A tyrosine on a helix near the end of the chain is the landmark of this site, with a terminal phenylalanine to one side and a patch of leucine, isoleucine and proline to the other. The target is a pentapeptide repeat-containing protein from Nocardia panacis, and the binder is a helical miniprotein of 94 residues.

Target: MNLTGVALPGTDLRALCLPGARLSNADLRRADLRGAFLADADLRGANLTEANLAGAHLTNADLTGTRCDGANLREADLAGATMIATSLEATDLTDAHGAPRSLRDTVLTAAKGLSPDRIRDFYRATSEDGF

Starting binder: MSEKEKKEKKLERFIKTHKTFIDLLLSLYADAKKEKDEKYIKEVKEAIEEQIKEMIKSFERLSKKFSKKDVEKYQKKADKLIEKVLEKIEKIEK

This is the structural model for those sequences.
Amino acid sequence: MNLTGVALPGTDLRALCLPGARLSNADLRRADLRGAFLADADLRGANLTEANLAGAHLTNADLTGTRCDGANLREADLAGATMIATSLEATDLTDAHGAPRSLRDTVLTAAKGLSPDRIRDFYRATSEDGF
Amino acid sequence: MSEKEKKEKKLERFIKTHKTFIDLLLSLYADAKKEKDEKYIKEVKEAIEEQIKEMIKSFERLSKKFSKKDVEKYQKKADKLIEKVLEKIEKIEK
Repeated sequence: MNLTGVALPGTDLRALCLPGARLSNADLRRADLRGAFLADADLRGANLTEANLAGAHLTNADLTGTRCDGANLREADLAGATMIATSLEATDLTDAHGAPRSLRDTVLTAAKGLSPDRIRDFYRATSEDGF
Repeated sequence: MSEKEKKEKKLERFIKTHKTFIDLLLSLYADAKKEKDEKYIKEVKEAIEEQIKEMIKSFERLSKKFSKKDVEKYQKKADKLIEKVLEKIEKIEK
């Protein structure tokens, strides 16, 4: 489904089935995406500021350059997600699971809910190419 | 961007990355001390120590690719970061 650049701020999109959706540059600020199926979705440059993604399925999604500041990612599945230059400032990652493919250049200031083991996993994902 | 600028950006990214993850761990440490969870306090403190060790080890490897002048500059930045981390741990333990 092609939703490139769509404006859906504050919209109820709970449990919507959008695998492989093209959502690059979409405005999804404050959208309710709880339980949404976004596996393999293209979210490059999307704005998810303060969006609710609790329990969302983001497996292998491309979040390159995506803004997730203040978003709720509790219990989200991040396995294989690409988060290059993503902003996760003040994002709630409590019980988020799965190892991202990359977190290179990602902002994690004031991120919440990460255990020491998860912080180590995220560190490894930021250094995927080595220093 | 010039080759020199790419190298400097890599060293700045190194410092920024380690500061970011240490700050996340320090926040957990403060929370653990507040909750008086002794097992978790030990777990988080060990994670901070391991991250510092990893920064030192990674810097040794990275420094082989840079001039002596650049290594000295960024060694001072890394040392300063470690000093601030130790000061913050001490404050949290009070």

All structures and outcomes here are computed predictions about the interface, not measurements. Every mutation is in the binder, and residues numbered above 100 belong to the target. Each mutant is built on and compared with the reference, the best design so far.

## Mutant 1: positions 10 and 13

The mutations are lysine 10 to leucine and arginine 13 to glycine. On helix 1, Lys10 grazes Gly130, while Arg13 lies against Phe131 and the like-charged Arg104. The pair is predicted to impair binding. Leu10 still only grazes Gly130, and Gly13 makes no lasting contact. Lost packing and glycine's poor fit to helices may outweigh any relief from repulsion.

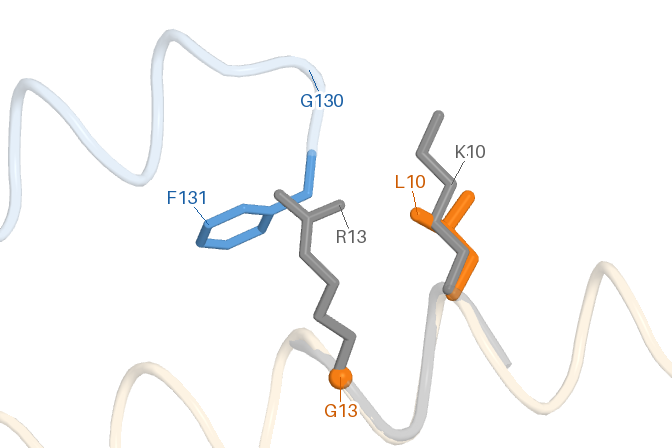
Arginine 13 to glycine and lysine 10 to leucine near Gly130 and Phe131, with old side chains overlaid in gray, new ones orange and target residues blue. Throughout, dashed lines are the polar contacts of just the one model drawn; the text follows the consensus of the predictions, so the two can differ.

## Mutant 2: positions 18 and 21

Next come histidine 18 to tryptophan and phenylalanine 21 to serine. His18 hydrogen-bonds to Tyr123, and Phe21 nestles among Leu108, Ile119, Phe122, Tyr123 and Thr126. Predicted affinity falls sharply. No reliable complex emerges, plausibly because serine cannot fill the ring's space and tryptophan disturbs the hydrogen bond.

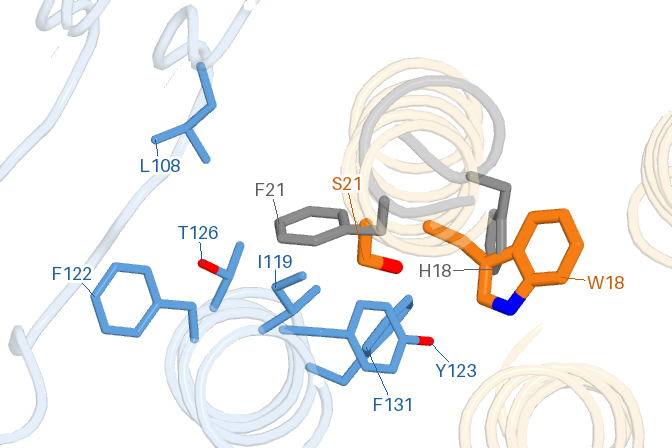
Phenylalanine 21 to serine and histidine 18 to tryptophan, with Ile119, Phe122 and Tyr123.

## Mutant 3: positions 21, 25 and 28

This mutant takes phenylalanine 21 to tyrosine, leucine 25 to methionine and leucine 28 to glutamine. All three original residues touch Ile119, and both leucines reach Pro116. Put simply, the binder is expected to stick much less tightly. Tyr21 hydrogen-bonds to Thr126 and the Phe122 backbone, and Gln28 to the Leu114 backbone, but only Met25 keeps Ile119 and none keeps Pro116. Polar bonds seem poor compensation for nonpolar packing here.

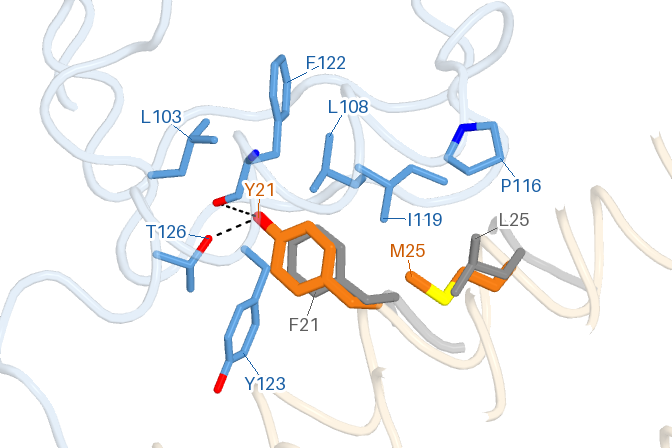
Phenylalanine 21 to tyrosine and leucine 25 to methionine, with Ile119, Phe122 and Thr126.

## Mutant 4: positions 58 and 62

On helix 2, we have serine 58 to valine and leucine 62 to isoleucine. Ser58 brushes Tyr123, and Leu62 rests on Phe131. The variant shows essentially unchanged predicted binding. Both new residues touch Phe131, so extra nonpolar contact here appears to add little.

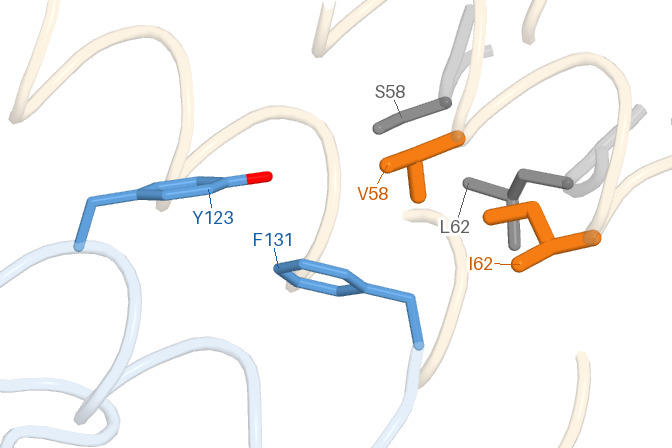
Serine 58 to valine and leucine 62 to isoleucine, with Tyr123 and Phe131.

## Mutant 5: positions 14 and 62

The mutations are phenylalanine 14 to tyrosine and leucine 62 to lysine, both at positions contacting Phe131. They are expected to weaken binding. Both replacements still reach Phe131, but Thr17 loses it. The ring may prefer less polar neighbours.

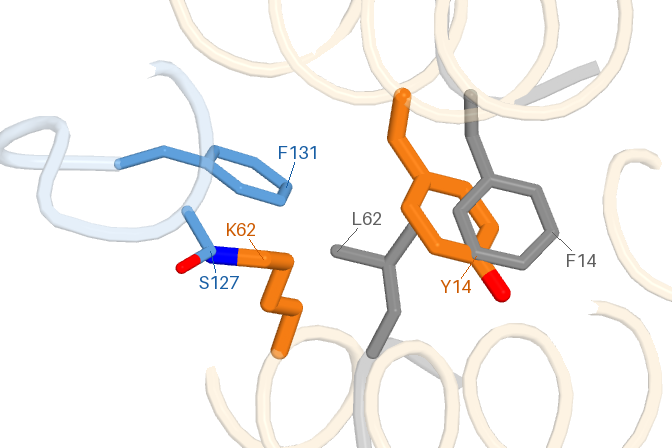
Leucine 62 to lysine and phenylalanine 14 to tyrosine, with Ser127 and Phe131.

## Mutant 6: positions 13, 24 and 25

Here we have arginine 13 to methionine, leucine 24 to phenylalanine and leucine 25 to arginine. Arg13 meets Arg104 and Phe131, while the leucines cover Ala111, Pro116 and Ile119. Computed affinity drops steeply. The binder finds no dependable placement, perhaps because bulk and charge arrive together on a nonpolar patch.

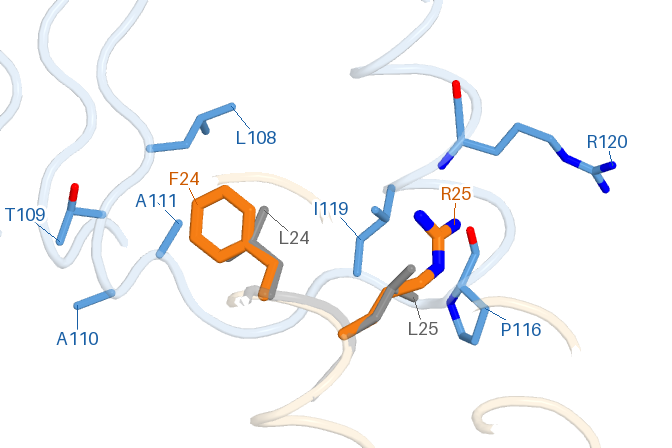
Leucine 24 to phenylalanine and leucine 25 to arginine, overlaid on the reference pose near Ala111, Pro116 and Ile119.

## Mutant 7: positions 13 and 51

This mutant pairs arginine 13 to leucine with glutamine 51 to arginine. Arg13 touches Arg104 and Phe131, and Gln51, on helix 2, touches Tyr123. The binder is predicted to hold on far less tightly. Its placement is too uncertain for contacts to explain why.

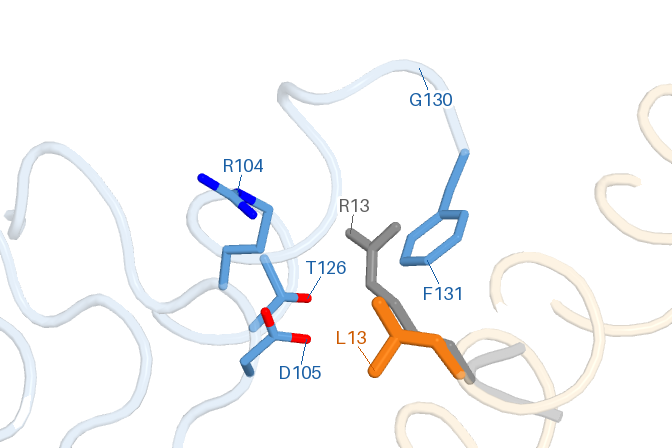
Arginine 13 to leucine, with Arg104, Asp105 and Phe131.

## Mutant 8: positions 22 and 61

The mutations are isoleucine 22 to phenylalanine and arginine 61 to lysine, and neither original residue consistently touches the target. The variant shows improved predicted binding and becomes the reference. The new residues make no steady contact either, so the effect is presumably indirect. Arg13 gains a hydrogen bond to the Phe131 backbone, and Thr20 and Leu24 reach Leu108, although Leu25 loses Pro116.

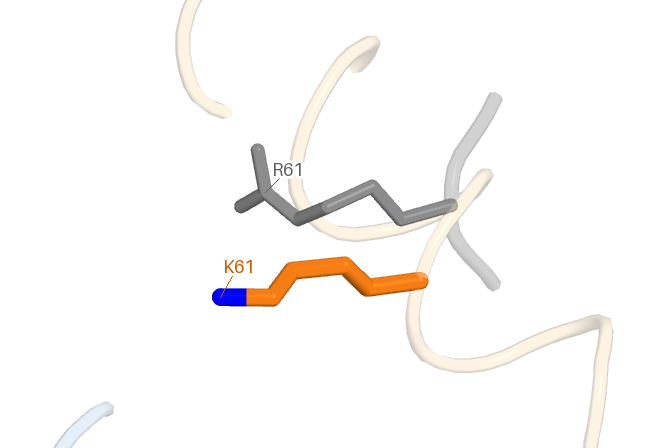
Arginine 61 to lysine, with no target residue close enough to draw.

## Mutant 9: positions 21 and 43

Next are phenylalanine 21 to valine and glutamate 43 to asparagine. Phe21 contacts Leu108, Ile119, Phe122 and Tyr123, while Glu43 leans on Pro116 from helix 2. Together the mutations are predicted to impair binding severely. No convincing complex forms. Valine is likely too small to replace the ring, though Asn43 may contribute.

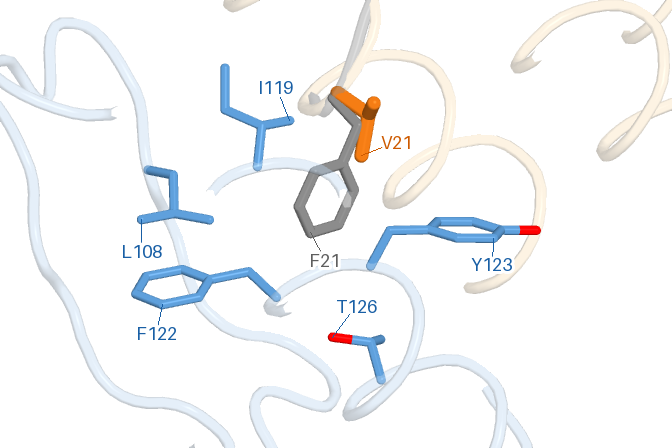
Phenylalanine 21 to valine, overlaid on the reference pose among Leu108, Ile119, Phe122 and Tyr123.

## Mutant 10: positions 24 and 41

This mutant has leucine 24 to isoleucine and isoleucine 41 to lysine. Leu24 touches Leu108 and Ile119, whereas Ile41 has no regular target partner. Predicted affinity decreases. Ile24 keeps both contacts and adds Leu114, but Leu28 loses Ile119. Altered branching may disturb the fit, or Lys41 may unsettle the binder itself.

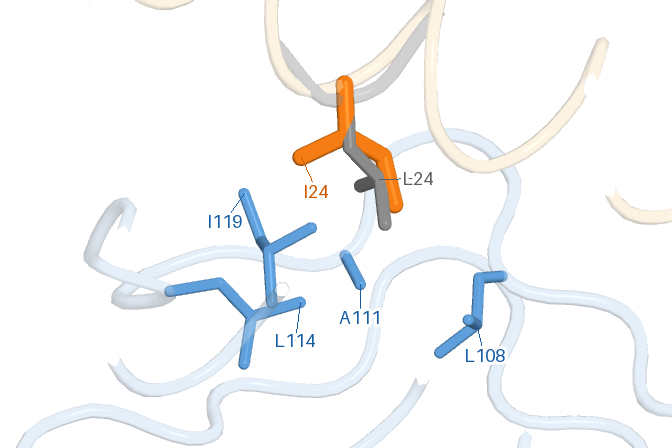
Leucine 24 to isoleucine, with Leu108, Leu114 and Ile119.

## Mutant 11: positions 14 and 47

Here phenylalanine 14 to tyrosine accompanies alanine 47 to proline. Phe14 rests on Phe131, and Ala47 skims Pro116. Put simply, the binder is predicted to stick much less tightly. No trustworthy pose remains. Tyr14 allowed one in mutant 5, so suspicion falls on proline, which breaks backbone hydrogen bonding within helix 2.

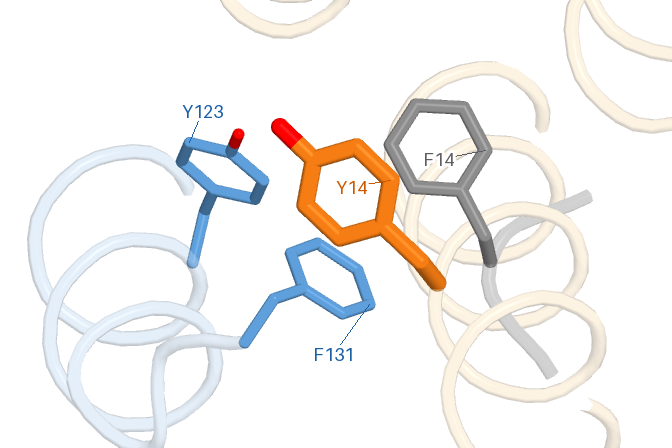
Phenylalanine 14 to tyrosine, with Tyr123 and Phe131.

## Mutant 12: positions 20 and 25

The mutations are threonine 20 to glutamine and leucine 25 to tyrosine. Thr20 touches Leu108, and Leu25 touches Ile119. The variant shows stronger computed binding and becomes the reference. Gln20 hydrogen-bonds to the backbone of Thr106 and Leu108, while Tyr25 spans Pro116 and Ile119. Either could help, since a long amide suits exposed loop backbone and a ring stacks well on proline.

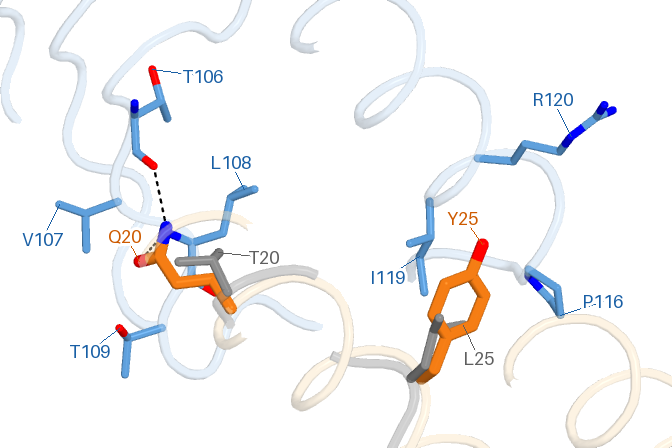
Threonine 20 to glutamine and leucine 25 to tyrosine, with Thr106, Leu108, Pro116 and Ile119.

## Mutant 13: positions 51, 54 and 56

Helix 2 receives glutamine 51 to leucine, glutamate 54 to lysine and isoleucine 56 to lysine. Gln51 and Glu54 touch Tyr123, while Ile56 has no steady target contact. The set is predicted to improve binding and is carried forward. Leu51 and Lys54 keep Tyr123, and their hydrocarbon portions may suit its ring better. Glu43 also no longer sits near the like-charged Asp117.

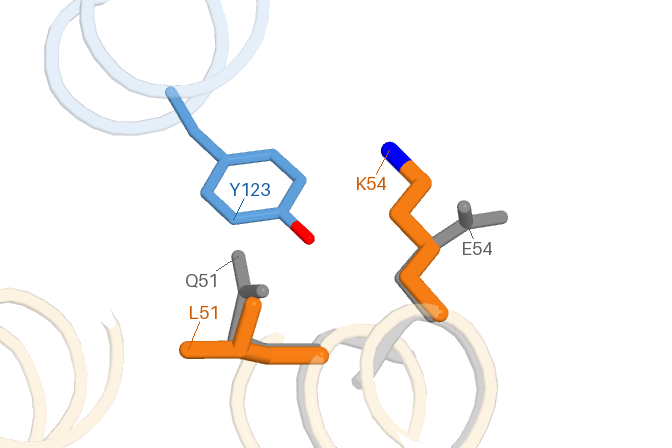
Glutamine 51 to leucine and glutamate 54 to lysine beside Tyr123.

## Mutant 14: positions 14 and 25

Next come phenylalanine 14 to arginine and tyrosine 25 to phenylalanine. Phe14 contacts Phe131, and Tyr25 covers Pro116 and Ile119. Modelled affinity decreases. Both replacements keep those partners, but Arg13 and Thr17 let go of Phe131. New salt bridges from Arg13 to Asp105 and Glu128 apparently do not make up the loss.

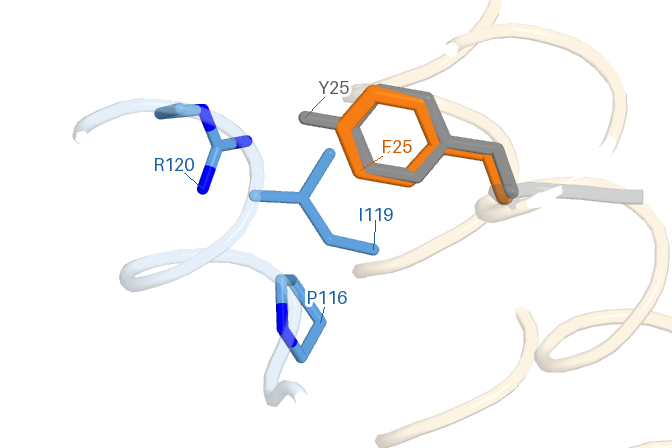
Tyrosine 25 to phenylalanine, with Pro116, Ile119 and Arg120.

## Mutant 15: positions 24, 43 and 51

This mutant combines leucine 24 to phenylalanine, glutamate 43 to glycine and leucine 51 to isoleucine. Leu24 meets Leu108, Ala111 and Ile119, Glu43 meets Pro116, and Leu51 meets Tyr123. The binder is expected to grip far less tightly. It shifts, Phe24 trades Ile119 for Leu114, Gly43 hardly reaches Pro116, and Gln20 loses both backbone bonds. The larger ring may push helix 1 out of place.

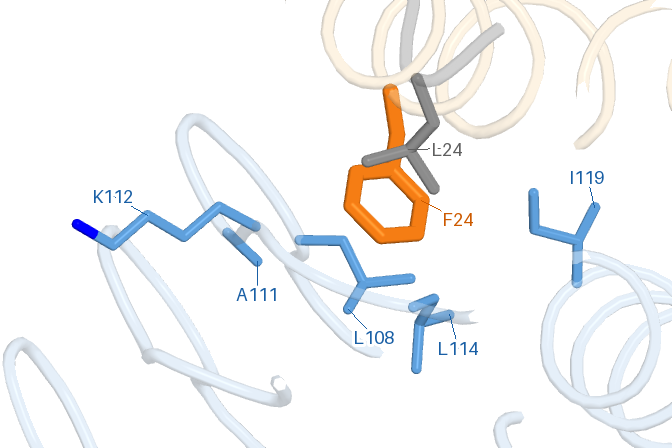
Leucine 24 to phenylalanine, with Leu108, Ala111, Leu114 and Ile119.

## Mutant 16: positions 9, 58 and 90

The mutations are lysine 9 to glutamate, serine 58 to alanine and glutamate 90 to lysine. Only Ser58 steadily touches the target, at Phe131. The variant shows about the same predicted binding, so the reference stays. Ala58 keeps that contact, and the reversed charges remain off the interface, which likely explains the tolerance.

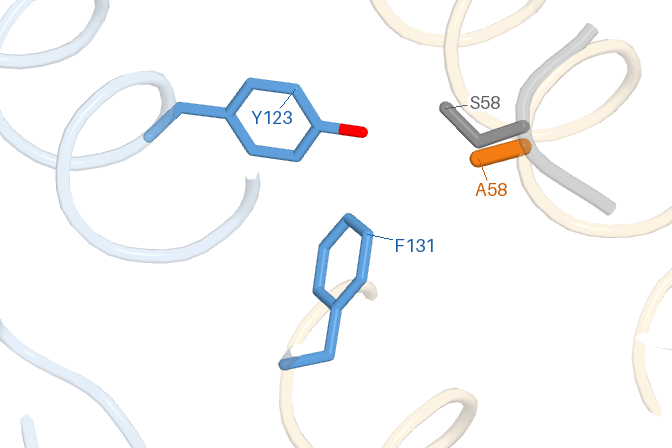
Serine 58 to alanine, with Tyr123 and Phe131.

## Mutant 17: positions 28 and 51

Here we have leucine 28 to threonine and leucine 51 to valine, replacing residues that touch Pro116 and Tyr123 respectively. The pair is expected to weaken binding greatly. Val51 keeps Tyr123, but Thr28 exchanges Pro116 for a hydrogen bond to the Leu114 backbone, and Arg13 and Ser58 lose Phe131. As in mutant 3, a polar residue seems a poor substitute for Leu28.

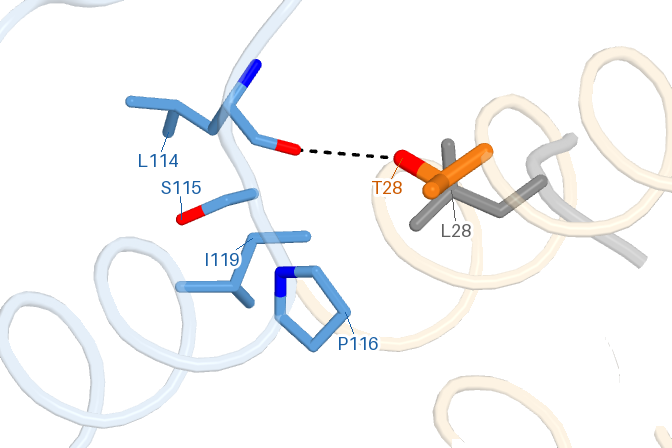
Leucine 28 to threonine, with Leu114, Pro116 and Ile119.

## What the target wants

The best design overall is mutant 13, predicted to bind far better than the start. It carries Gln20, Phe22, Tyr25, Leu51, Lys54, Lys56 and Lys61.

Final binder: MSEKEKKEKKLERFIKTHKQFFDLYLSLYADAKKEKDEKYIKEVKEAIEELIKKMKKSFEKLSKKFSKKDVEKYQKKADKLIEKVLEKIEKIEK

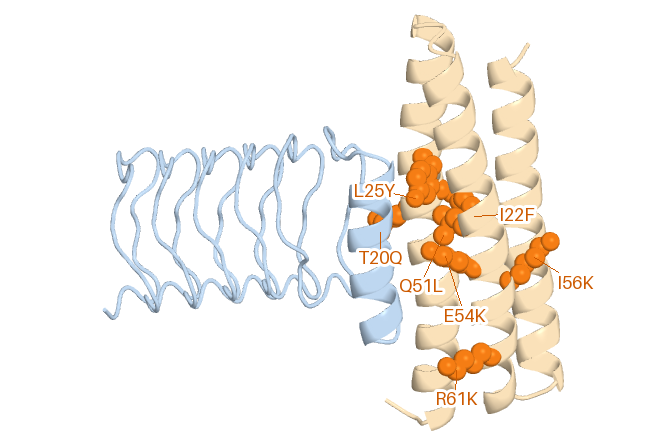
The final complex, with the target pale blue, the binder pale orange and side chains that differ from the start as orange spheres.

Mutations always came in groups, so preferences at single positions are inferences. The predictions favor a nonpolar stripe along binder helix 1: phenylalanine at 21 against Leu108, Ile119, Phe122 and Tyr123, leucines at 24 and 28, and tyrosine at 25 over Pro116. Around it, they favor Gln20 bonding to the target's loop backbone, His18, Leu51 and Lys54 surrounding Tyr123, and Arg13 and Phe14 holding Phe131. Position 58 accepts serine, alanine or valine.

The predictions argue against shrinking residue 21, enlarging residue 24, making residue 28 polar or putting proline or glycine in the contacting helices. On this largely nonpolar site, they favor new hydrogen bonds that leave the central packing in place.